# Side-chain changes in a minibinder against ribosome-recycling factor

The target is bacterial ribosome-recycling factor: MVVDKKAILKDMRESMKKAVEHFKAEMTGIRAGRAHPALVENIKVDYYGAQTPIKQMGTISIPEPRQILISLWDKTAIKAVEKAIQASQLGVMPQVDGENIRITLPELTKERRVELSRLVKKYAEEARVAIRNIRRDVLDELKKQEKDSEISEDELRRLQDEIQEITNEYIEMVNKALEEKEKEILEG

The starting binder is a helical minibinder of 64 residues: SRREQREIRRLQRAMARKKRILMRLRRQIKASGSAAEKRQLARELGRVAEQYNDLYAQLRRAQA

The site combines loops bearing the target's Y48 and W73, strand residues Y47 and T59, and a helical stretch with K55 and Q56. The binder's first helix lays K19, L22, M23 and R26 against W73, while its second runs from the target's tyrosines past K55, Q56 and T59. The structures and binding outcomes here are all predictions, with no measurements behind them.

Each mutant is made from the best design so far, the parent sequence, and compared with it.

## 1. K19->I and L45->I

With K19->I in the first helix and L45->I in the second, computed binding goes down. Both original residues rest on the target's W73, and the mutant cannot be placed reliably. Isoleucine branches close to the backbone, so it may fit less well around the ring or destabilize the helices.

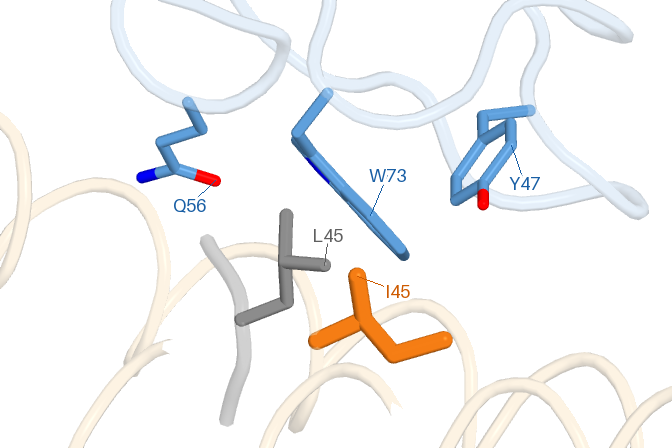
L45->I is shown with the old side chain in gray, the new one in orange, and target residues Y47, Q56 and W73 in blue. In every panel, a dashed line is a polar contact in that particular model; some don't hold up in repeat predictions, and the text doesn't count them.

## 2. L22->F and E50->V

The mutant carrying L22->F and E50->V underperforms in silico. In the parent sequence, L22 touches target W73, while E50 forms a salt bridge with target K55 and a hydrogen bond with Q56. Valine can make neither polar interaction, but without a dependable model of the complex, crowding by phenylalanine is also possible.

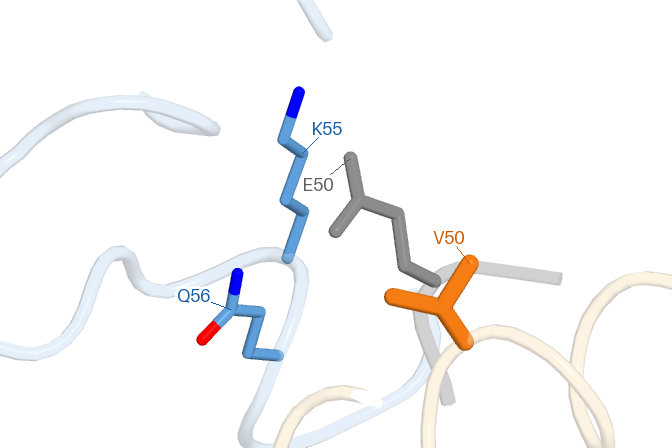
E50->V is shown beside target K55 and Q56.

## 3. A49->T and E50->R

Predicted binding is weaker with A49->T and E50->R, neighbors on the second helix. The binder's small A49 fits against target Q56, where threonine may be too bulky, and arginine brings a positive charge toward target K55. Both explanations are tentative, since no convincing bound arrangement emerges.

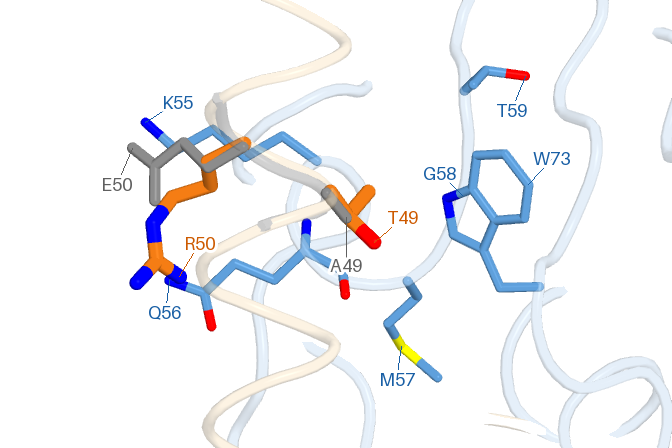
A49->T and E50->R are laid onto the parent's pose near target K55, Q56 and W73.

## 4. N53->S and R60->E

Together, N53->S and R60->E leave computed binding about level, and neither is kept. The binder's N53 hydrogen-bonds to the target backbone at K55, G58 and I60, whereas the shorter serine only grazes that stretch. Position 60 loses its contact with target I62, and binder R26 and L45 come away from W73, although E50 gains packing on Q56. The contacts at this end of the second helix seem to matter little.

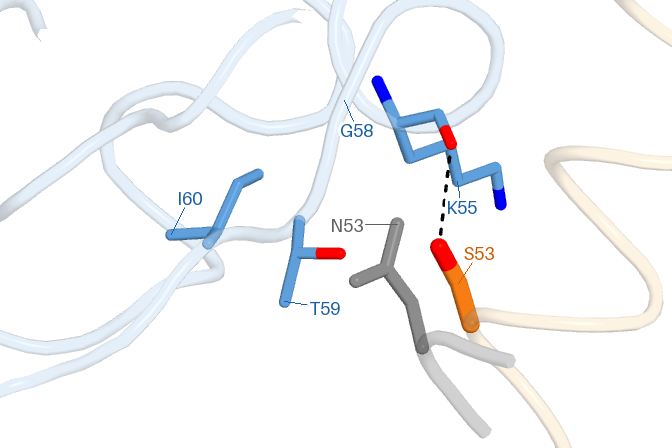
N53->S is shown facing target K55, G58, T59 and I60.

## 5. E50->Q and N53->S

Pairing E50->Q with N53->S sends computed binding down. The mutant has no trustworthy placement on the target. Glutamine keeps roughly the shape of glutamate but lacks the charge that pairs with target K55. Since serine is tolerated in the previous mutant, suspicion falls on that missing charge.

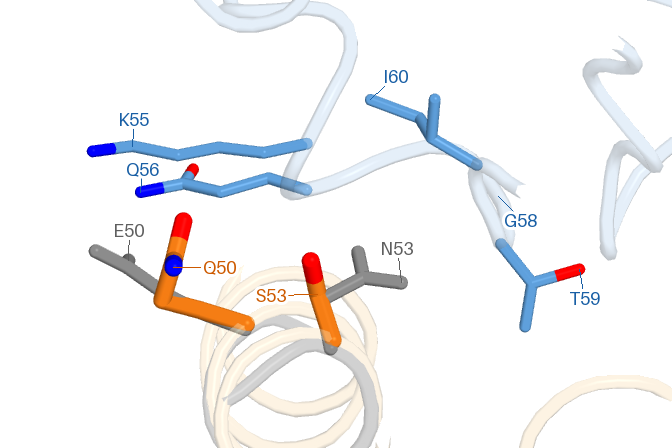
E50->Q and N53->S are superimposed on the parent's pose beside target K55, Q56 and G58.

## 6. R26->I and Y52->F

With R26->I and Y52->F, the mutant far outperforms the starting binder in silico and becomes the parent sequence. Position 26 gives up a salt bridge to target E99 and now packs against both W73 and D74, while the ring at 52 moves from target T59 to W73.

Elsewhere, binder K30 gains a salt bridge to D74 and contact with T76, and binder R39 reaches G49, though A42, L45 and E50 each lose some packing. A more hydrophobic surround for W73 plausibly explains the gain, but the two changes cannot be separated here.

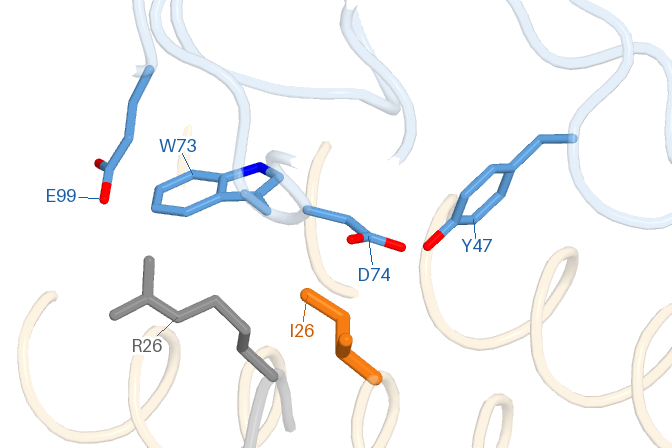
R26->I is shown among target Y47, W73, D74 and E99.

## 7. L45->H and N53->S

Predicted binding is essentially unchanged by L45->H and N53->S, so the parent sequence stays. Histidine keeps leucine's contact with target Y47 and adds W73, while serine forfeits the hydrogen bonds to the target backbone. Binder I29 also gains contact with Y47, and E50 a salt bridge to K55. These gains and losses may cancel, or each may be small.

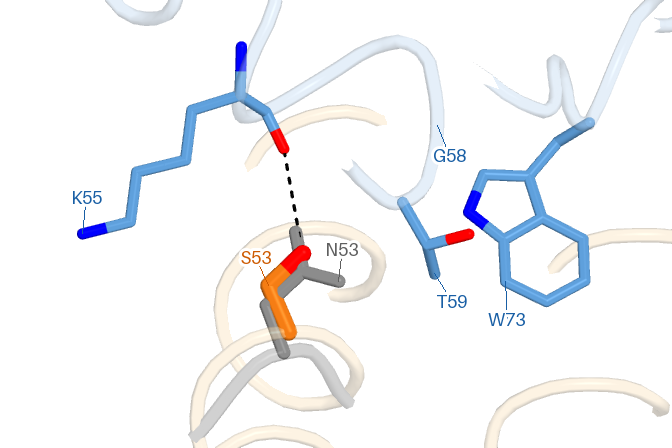
N53->S is shown near target K55, G58, T59 and W73.

## 8. L22->M and F52->Y

Computed binding goes up with L22->M and F52->Y, and both are carried forward. Methionine stays on target W73, and the restored tyrosine now spans T59 and W73, although binder N53 loses its hydrogen bond to G58. Flexible methionine may mold better to the indole, or tyrosine's wider reach may help. Phenylalanine is evidently dispensable, which points toward I26 as the source of the gain in mutant 6.

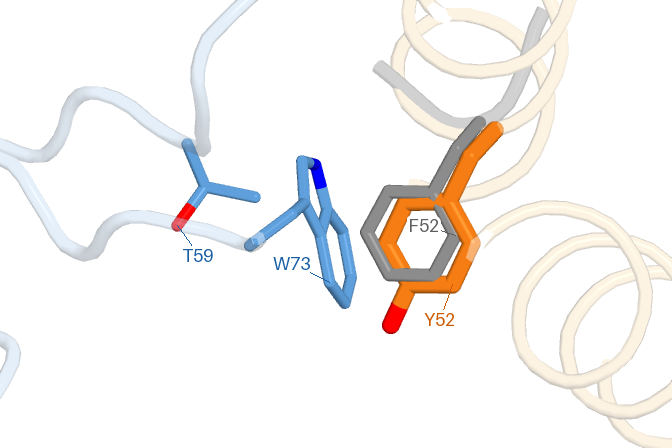
F52->Y is shown with target T59 and W73.

## 9. R39->I and N53->W

The combination of R39->I and N53->W makes predicted binding much weaker. The contacts do not explain this: isoleucine still touches target G49, and tryptophan keeps the hydrogen bond to the K55 backbone while adding packing on T59. A bigger side chain making an extra contact is no guarantee of improvement.

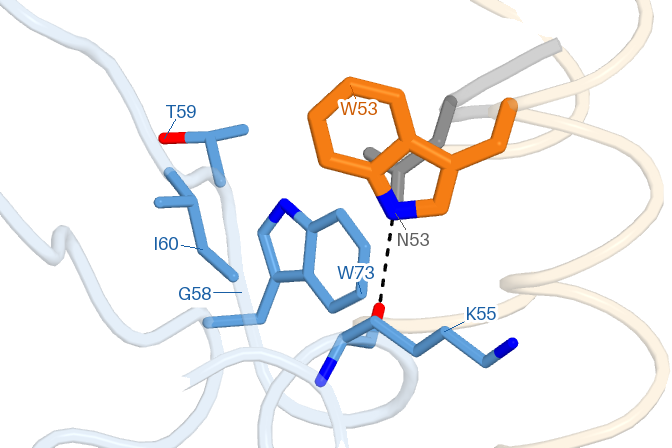
N53->W is shown alongside target K55, G58, T59, I60 and W73.

## 10. K30->A and R39->K

After K30->A and R39->K, the mutant roughly matches the parent sequence in silico and is set aside. Alanine loses the salt bridge to target D74 and the contact with T76, while lysine at 39 covers G49 and A50. The bridge may be worth little, as is common for ion pairs near solvent, or the new lysine may compensate.

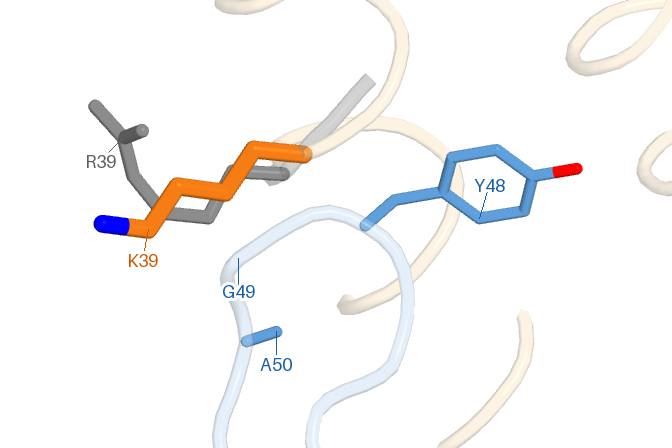
R39->K is shown next to target Y48, G49 and A50.

## 11. I26->V and I29->M

Computed binding goes down sharply with I26->V and I29->M, both in the first helix. Each keeps its target partners, W73 and D74 for position 26 and Y47 and Y48 for 29. However, binder K30 lets go of D74 and T76, and R39 leaves G49. Because mutant 10 tolerates losing the K30 contacts, those losses may be symptoms of a poorer fit by the shorter valine or the longer methionine.

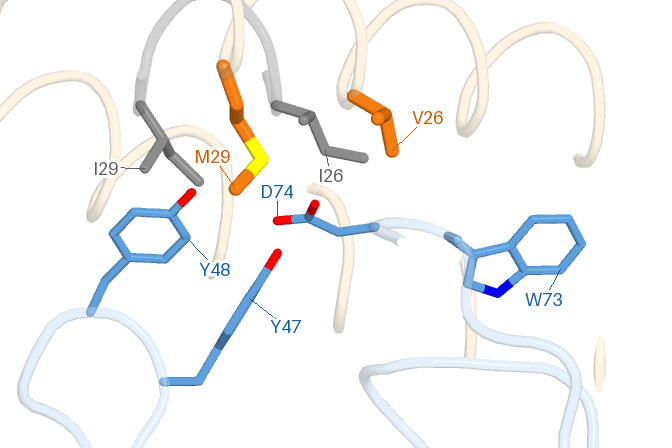
I26->V and I29->M are shown with target Y47, Y48, W73 and D74.

## 12. I26->R and E50->R

A mutant with I26->R and E50->R underperforms by a wide margin in silico. No reliable complex is predicted. One arginine replaces compact hydrophobic packing on target W73 and D74, and the other replaces a hydrogen-bond partner of Q56 and reverses the charge near K55. Earlier mutants make either a plausible cause.

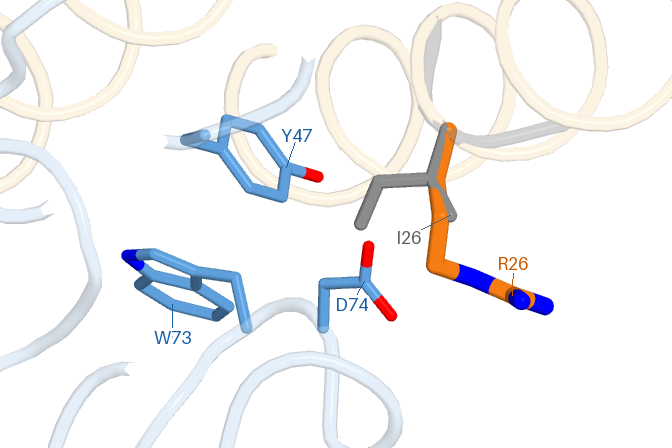
I26->R is overlaid on the parent's pose with target Y47, W73 and D74.

## 13. M23->K and A49->H

Predicted binding is far weaker with M23->K and A49->H. The binder's M23 lies on target W73, and A49 on Q56. Lysine would put charge into a largely hydrophobic patch, and histidine a ring where only a methyl group sits, though the mutant's position is too uncertain to confirm either problem.

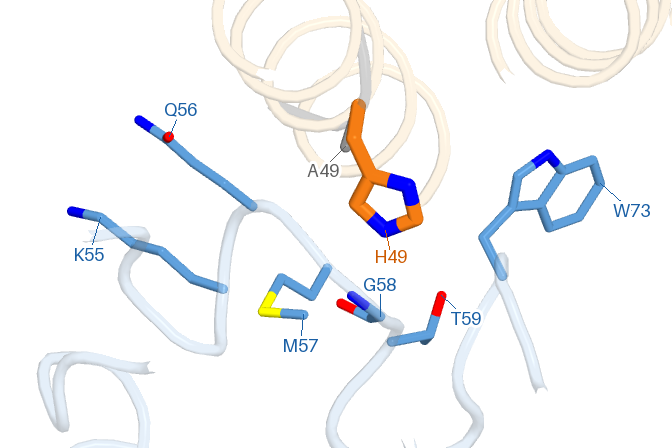
A49->H is shown near target K55, Q56, M57 and W73.

## 14. R43->L and L45->F

With R43->L and L45->F in the second helix, predicted binding is stronger, and this mutant becomes the parent sequence. Leucine settles on target A50, which arginine only brushes, and phenylalanine reaches both Y47 and W73. Binder K30 gains a hydrogen bond to T76 and R39 one to the G49 backbone, while E50 loses its packing on Q56.

Histidine at 45 touches the same two rings in mutant 7 without a net gain. The benefit may therefore come from phenylalanine's greater hydrophobicity, from L43, or from both.

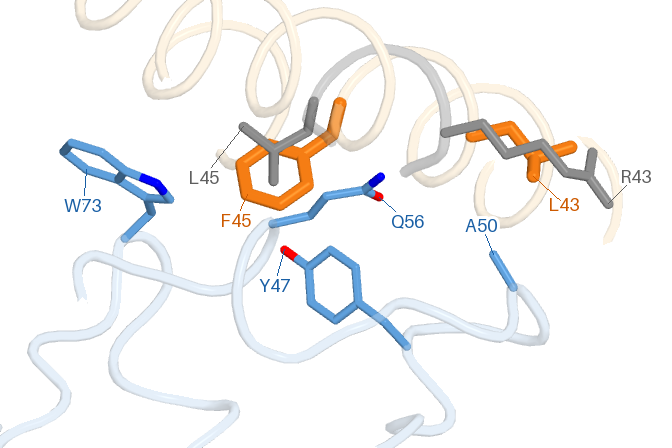
R43->L and L45->F are shown against target Y47, A50, Q56 and W73.

## 15. K38->R and R39->G

The pair K38->R and R39->G drives computed binding far down, so it is not kept. Position 38 still rests on target Y48, but glycine at 39 loses both the packing and the hydrogen bond with G49 and scarcely reaches Y48. Glycine also tends to destabilize helices, making it the likelier cause.

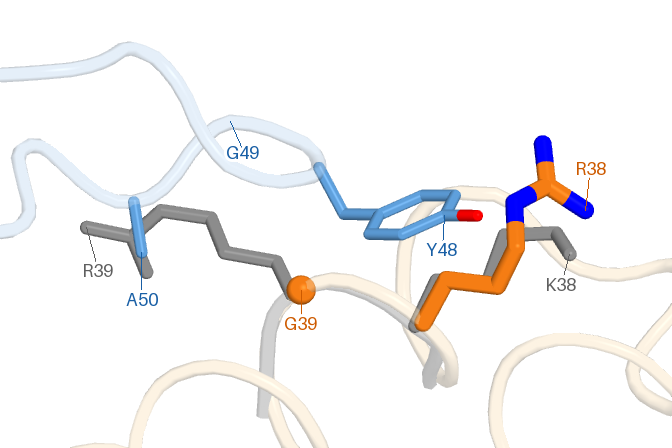
K38->R and R39->G are shown beside target Y48, G49 and A50.

## The best design and what the target wants

Mutant 14 is the best overall, with far stronger predicted binding than the start, and carries L22->M, R26->I, R43->L and L45->F: SRREQREIRRLQRAMARKKRIMMRLIRQIKASGSAAEKRQLALEFGRVAEQYNDLYAQLRRAQA

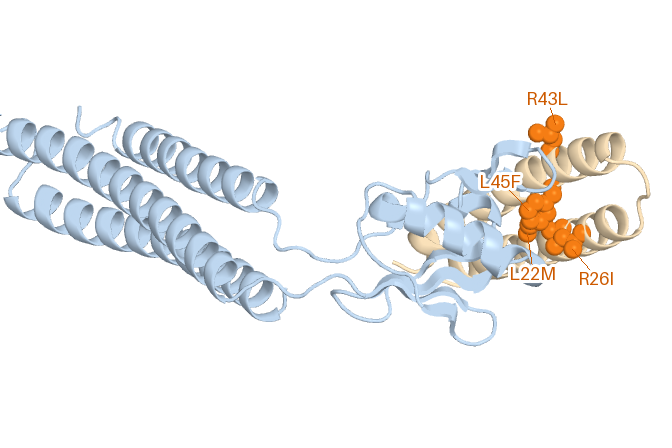
The final complex is shown with the target in pale blue, the binder in pale orange, and side chains that differ from the start as orange spheres.

The predictions favor a largely hydrophobic cradle for target W73, built from binder M22, M23, I26, F45 and Y52 together with K19. Beside it, binder I29, K38, A42 and F45 cover the target's Y47 and Y48, and L43 covers A50. Around this core they favor a long basic side chain at binder position 39 reaching target G49, a small one at 49 against Q56, and glutamate at 50 near K55. The polar contacts of binder K30 and N53 appear more negotiable.

Because the changes come in pairs, individual blame is uncertain. Still, the predictions argue against positive charge at binder positions 23, 26 and 50, removing the acid at 50, bulk at 49 or 53, and glycine or isoleucine at 39. Even conservative replacement of the isoleucines at 26 and 29 is best avoided.